Substitutions in a minibinder against a cupin domain

Target, a cupin type-2 domain-containing protein from the Terrabacteria group: MPHTVITDLAETVTIQPGAVVSKVVHRDEDLDISVFGFDAGEALTEHTASRTAIVQVLEGRLRFTADGEDLDAGPGFWLHMTPGTPHALEAVEPTLMLLTLVRPA

Starting binder, 84 residues: MLKFVFSKKVGNKNVSIYYEKEGDEFNFVAFIEYDGKTEIHEFDAEINENDDVEIFAAVDSFADIKESIGFTKEDKEKIKKVLQ

In silico complex, binder last:
């Protein structure tokens, strides 16, 4: 049975000055895995996702807002959101974020 | 290395789509420029069993319409020609 290994997720994306970068690093019938790179001050405005989402911070720091609650998201941060959860985020410093999107069963 | 596929304007955004092929795999890249900002999104695309193009871009799945790439049917047809 095949499996997928990424030994260092932080190496999949390089943060670019003045930019938001993203890359899909894995997808299958169960989930999608993406890495986002934010230069300091870069943001995603308030939105929702149609899928269950898990957000983790690999390096750096985000000001993450979910359901109107402001969260300080440094390395080790783990957030689970059900579909339709309003959220927004801004990078306080250069940040690498891991996004897992779960497909409905 | 990156080959141009198409560009378009979506509101105040300039969107340019490129690809590169390594072996049998395609890697697509979207460059989005607006309001002095730049976004760079690597994404996957494939032709599904219904002969339609399916796009797997994290920003289209995680962000609202204003921040998504906004692929139209015509855009997908251009991507389909690359995949074929």

At the site, a binder strand pairs with target V20 and S22, and binder acids meet target R27. A binder helix and the loop after it lie against target F36, L44, H47 and their neighbors. All structures and binding changes here are computed, not measured. The starting binder is the first lead.

Design 1. Problem: Binder H41, on the pairing strand, hydrogen-bonds to target S22. Does H41Y make a better binder? Solution: No, a far worse one is predicted. No reliable complex emerges, perhaps because tyrosine cannot reproduce histidine's fit and bond.

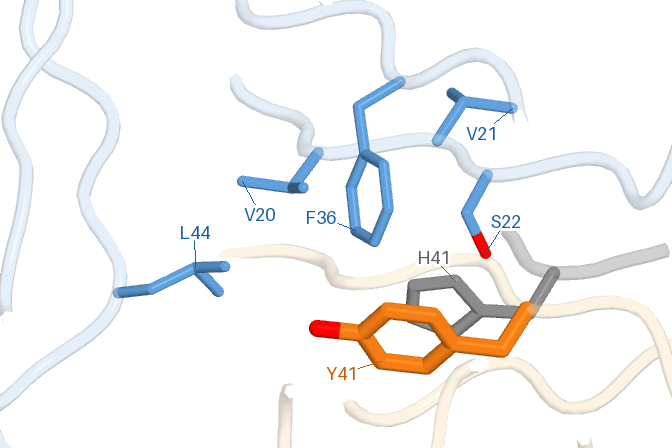
H41Y near target S22 and F36, with the old side chain gray, the new one orange and target residues blue. Only one of the repeated predictions is pictured each time, with dashes for its possible hydrogen bonds; the discussion ignores those that don't recur across predictions.

Design 2. Problem: On the same strand, binder E39 grazes target V20. Does predicted binding get worse or better with E39R? Solution: Most likely neither, so the lead stays. Arginine packs on target V20, forms a salt bridge with target E42 and bonds to the backbone of target A43. Binder F62 loses target V55 and M81, which may offset those gains.

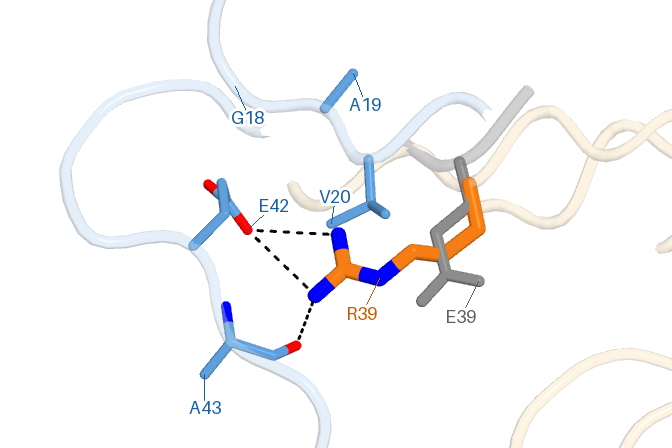
E39R with target V20, E42 and A43.

Design 3. Problem: Binder loop residue D64 rests on target H47. Should the D64R variant bind less or more avidly than the current lead? Solution: Less avidly, by prediction. Arginine only brushes target T45, and binder A58 leaves target F36, so the long, positive side chain seems a poor fit.

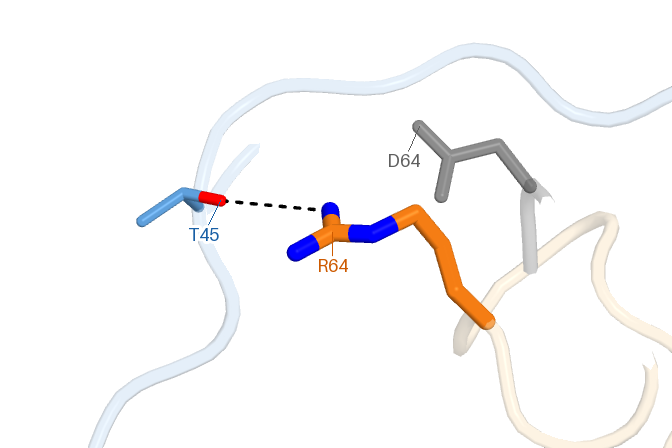
D64R near target T45, with the old binder laid onto the new pose.

Design 4. Problem: Binder I40 pairs through its backbone with target V20 and S22 and packs against target V21. Should we expect I40N to boost binding? Solution: No, expect a steep decline. The model finds no convincing pose. Polar asparagine probably covers the valine poorly, and it favors strands less than isoleucine does.

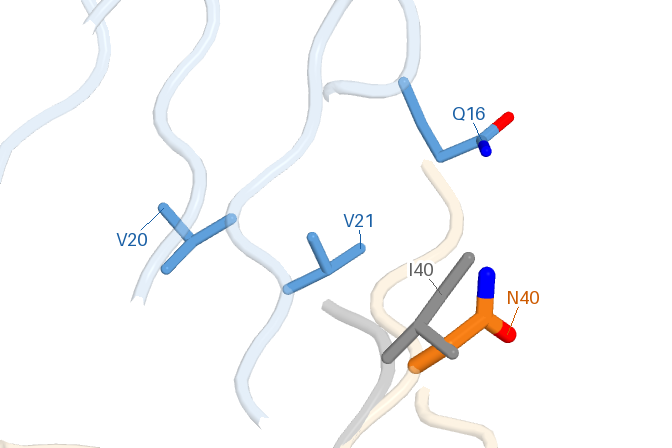
I40N with target Q16, V20 and V21.

Design 5. Problem: Binder A63, just past the helix, leans on target H47. How does A63G stack up against the current lead? Solution: Ahead in predicted binding, so it becomes the lead. Glycine hardly meets target H47 and T48, but the binder shifts: its A57 bonds to target R51 and its S61 to target T45, while its F62 sheds some contacts. Glycine's small size or flexibility may allow this resettling.

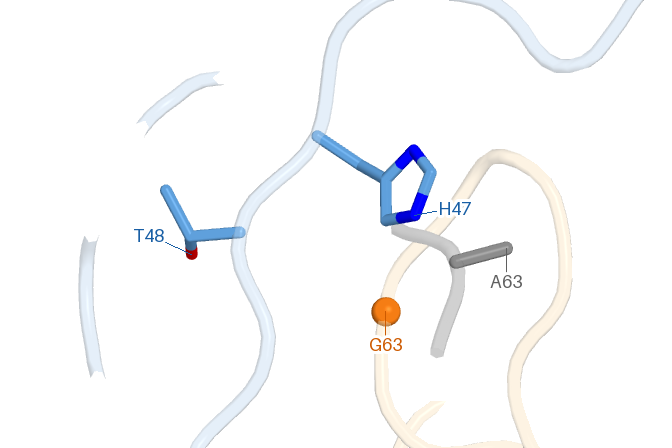
A63G with target H47 and T48.

Design 6. Problem: Binder D64 now hydrogen-bonds to target S50. Does D64Y improve the binder? Solution: No, it is predicted to be worse. Tyrosine packs on target L44 and H47, but the pose moves and the bonds to target S50, R51 and T45 disappear. The added packing apparently does not repay them here.

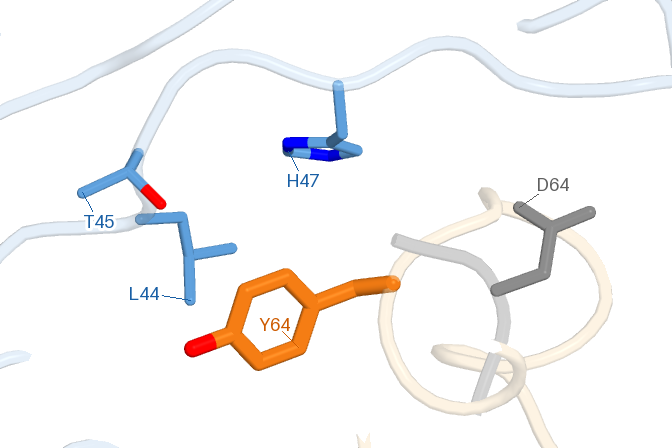
D64Y with target L44, T45 and H47, the old binder laid onto the new pose.

Design 7. Problem: Binder E42 pairs with the backbone of target S22 and lies against target K23. Is modelled binding worse or better with E42F? Solution: Better, most likely, and it takes the lead. Phenylalanine keeps both contacts and adds target V21, though binder A57 loses its bond to target R51. The ring plausibly covers the valine and the lysine's hydrocarbon stem better than glutamate does.

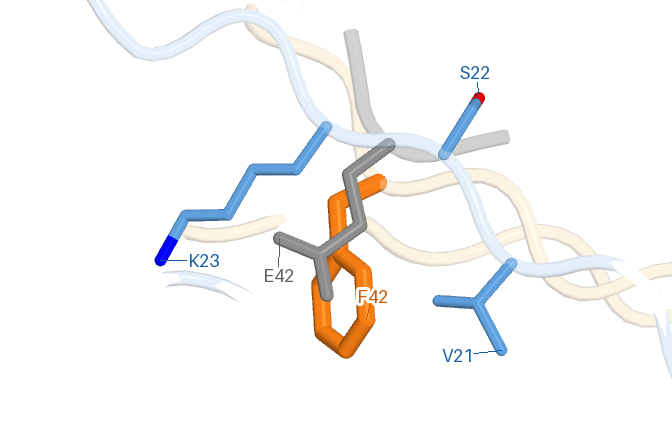
E42F with target V21, S22 and K23.

Design 8. Problem: Binder S61, in the helix, skims target H47 and T48, while binder D64 now has no lasting contact. Should S61M with D64Y bind less or more avidly than the current lead? Solution: More avidly, the model says, and both are carried forward. In a shifted pose, methionine packs on target V24 and D32, tyrosine on target L44 and H47, and binder V59 on target F36. Broader packing may explain the gain. D64Y alone hurt an earlier lead, so context seems to matter, but neither substitution can take sole credit.

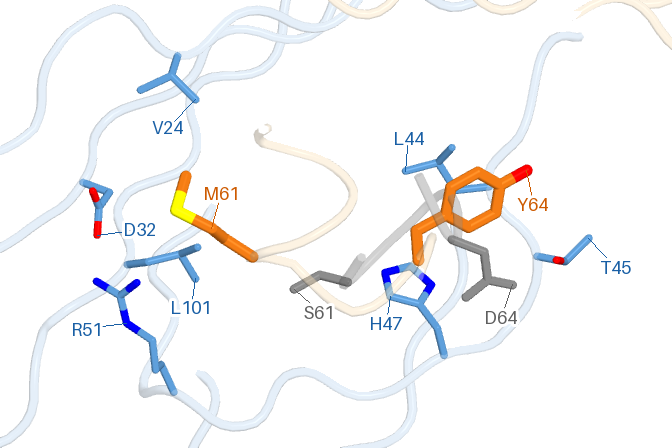
S61M and D64Y with target V24, D32, L44 and H47, the old binder laid onto the new pose.

Design 9. Problem: Binder G63 sits lightly against target H47 and T48. Should we expect G63Q to strengthen binding? Solution: No, expect a large drop. Glutamine scarcely reaches target T48, the pose moves, and binder M61 and F62 lose packing. Since glycine also beats alanine, this loop seems to prefer no side chain here.

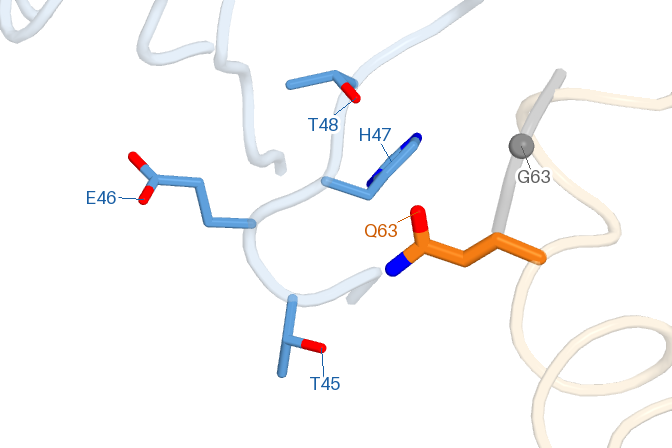
G63Q with target H47 and T48.

Design 10. Problem: Binder M61 touches target V24 and D32, and binder F62 nestles among target L44, H47, M81, H87 and L99. How does M61Y with F62D compare with the current lead? Solution: Far behind in predicted binding. The pose shifts, tyrosine finds no stable partner and aspartate just grazes target S50. A charge should suit that largely hydrophobic pocket badly, though the two effects cannot be separated.

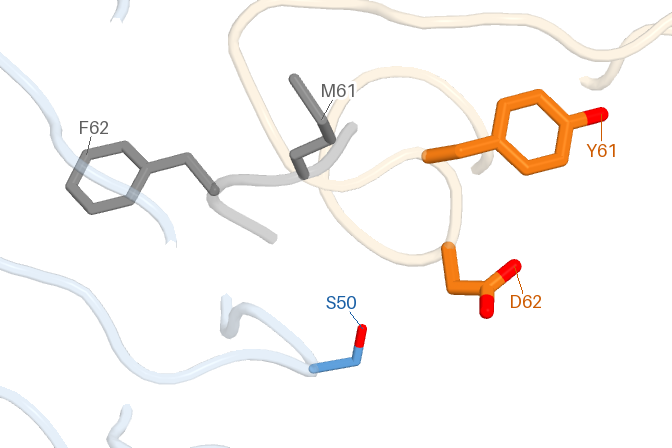
M61Y and F62D near target S50, with the old binder laid onto the new pose.

Design 11. Problem: Binder M61 covers target V24 and D32, and binder Y64 covers target L44 and H47. Do M61S and Y64N together make a better binder? Solution: No, a much worse one is predicted. Serine only brushes target A49, and asparagine holds no contact. These small polar residues probably leave both patches uncovered.

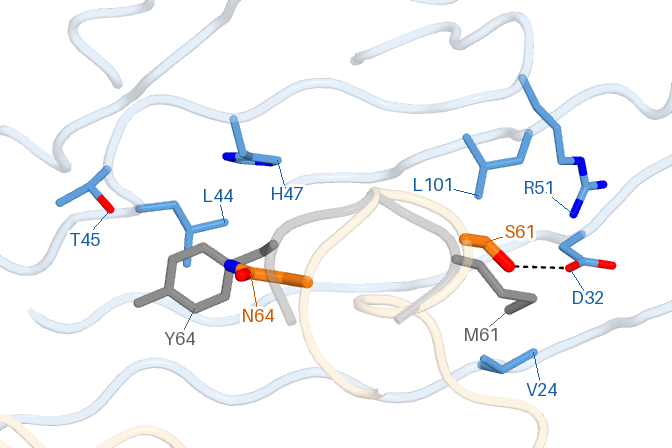
M61S and Y64N with target V24, D32, L44 and H47.

Design 12. Problem: Binder D44 forms a salt bridge with target R27, and binder V59 packs on target F36. Is predicted binding worse or better with D44P and V59M? Solution: Much worse, most likely. Proline touches target V24 and R27 but cannot form the bridge, and methionine loses target F36. Either loss could be responsible, as could proline distorting the strand.

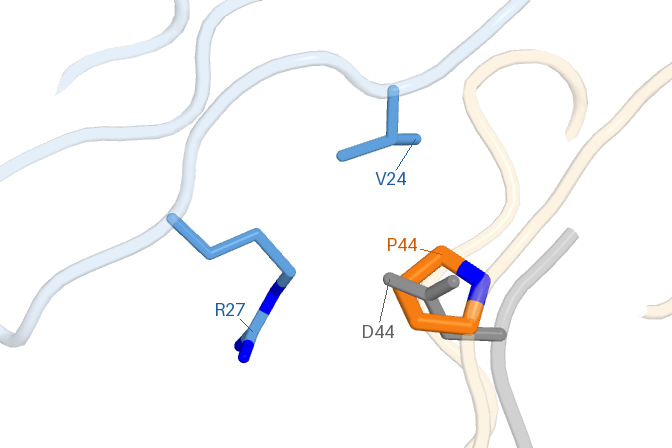
D44P with target V24 and R27.

Design 13. Problem: Binder A58, in the helix, sits against target F36. Should A58R bind less or more avidly than the current lead? Solution: Far less avidly, by prediction, with no trustworthy pose. A long, charged side chain probably cannot fit where a methyl group meets the ring.

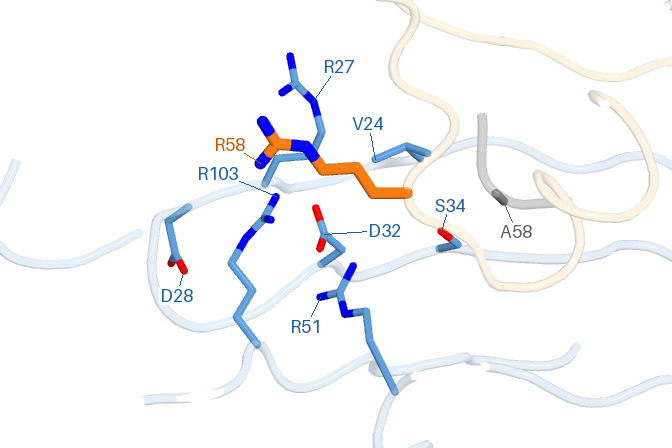
A58R near target R27, D32 and R51, with the variant laid onto the earlier design's pose.

Design 14. Problem: Binder F56, on a strand before the helix, packs against target R27. Should we expect a boost from F56D? Solution: No, expect a sharp decline. Aspartate forms a salt bridge with target R27, but binder E46 loses its own and binder M61 leaves target V24. Another acid may merely compete for the arginine while giving up the ring's broad surface.

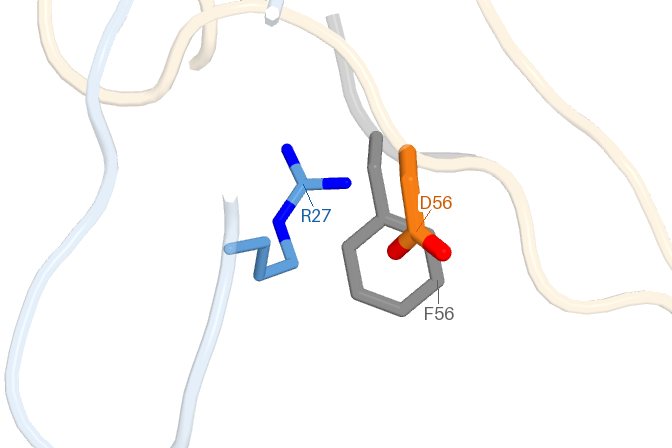
F56D with target R27.

Design 15. Problem: Binder loop residue A57 makes slight contact with target V24. Where does A57R stand against the current lead? Solution: Far behind in modelled binding. Arginine packs on target V24, and the contacts do not explain the loss.

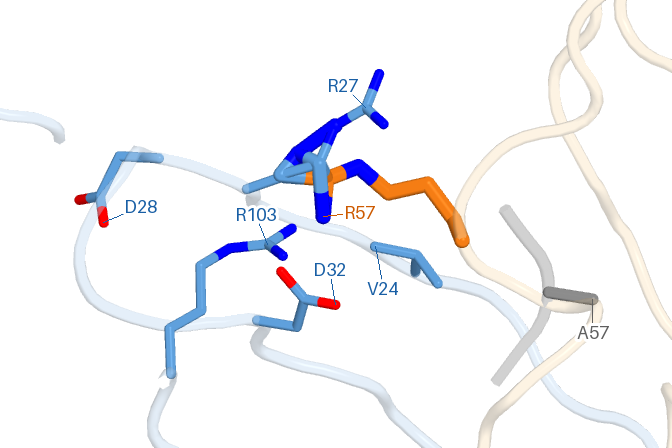
A57R with target V24, R27 and D32.

Design 16. Problem: Binder E46 forms a salt bridge with target R27, and binder Y64 lies on target L44 and H47. Do E46Q and Y64F make a better binder? Solution: No, the prediction is far worse. Neutral glutamine loses the bridge. Phenylalanine adds target T45 and H87, but binder F62 loses target L44 and H47. The missing charge, competition between the rings, or both may be at work.

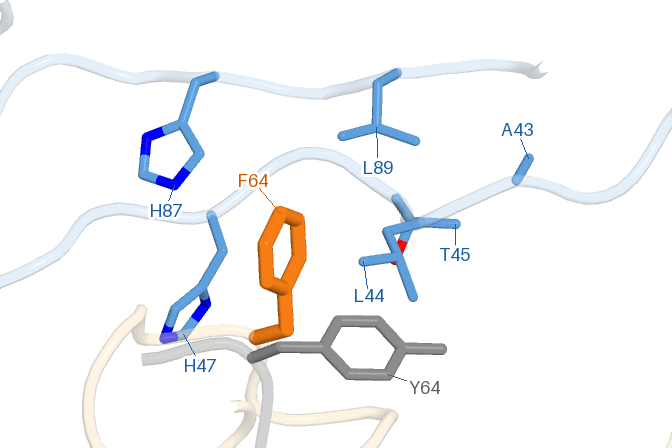
Y64F with target L44, T45, H47 and H87.

Design 17. Problem: Binder H41 still hydrogen-bonds to target S22. Does predicted binding get worse or better with H41L? Solution: Much worse, most likely. Leucine cannot make that bond and hardly touches the serine. Together with the tyrosine result, this suggests that both histidine's shape and its polarity matter.

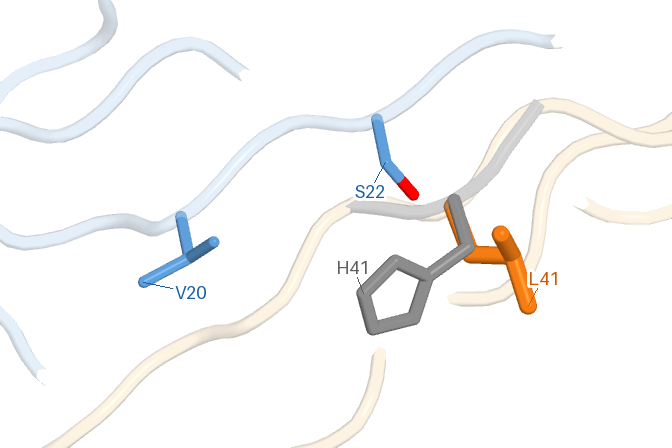
H41L with target V20 and S22.

The best binder is design 8, carrying E42F, S61M, A63G and D64Y. It is predicted to bind far better than the start, with a confidently modelled interface.

Its sequence: MLKFVFSKKVGNKNVSIYYEKEGDEFNFVAFIEYDGKTEIHFFDAEINENDDVEIFAAVDMFGYIKESIGFTKEDKEKIKKVLQ

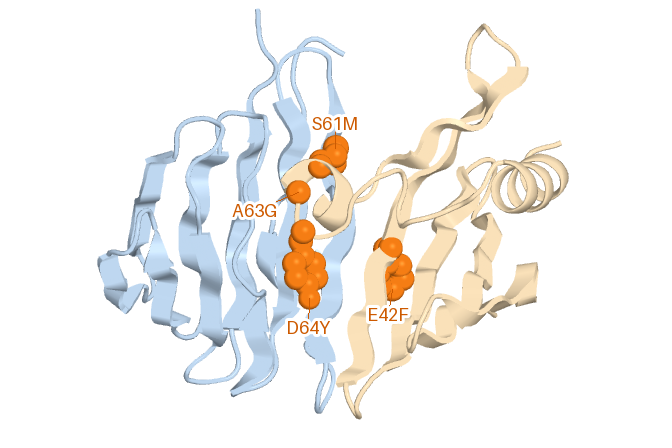
The whole final complex, with the target pale blue, the binder pale orange and side chains that differ from the start as orange spheres.

The predictions favor a binder strand paired with target V20 and S22, with hydrophobic I40 and F42 over target V21 and H41 bonded to target S22. At target R27, they favor keeping the binder's acidic D44 and E46 alongside aromatic F56.

In the binder's helix and loop, they favor small A58 and V59 against target F36, F62 in the pocket lined by target M81, H87 and L99, and glycine at 63. Binder M61 and Y64 are favored as a pair, covering target V24 and L44. The support for binder positions 44, 46, 59, 61 and 62 comes from paired substitutions, so their individual importance is less certain.

The changes to avoid in the binder are arginine at 57, 58 or 64, asparagine at 40, tyrosine or leucine at 41, glutamine at 63, and any that trade an aromatic ring at 56 or 62 for an acid.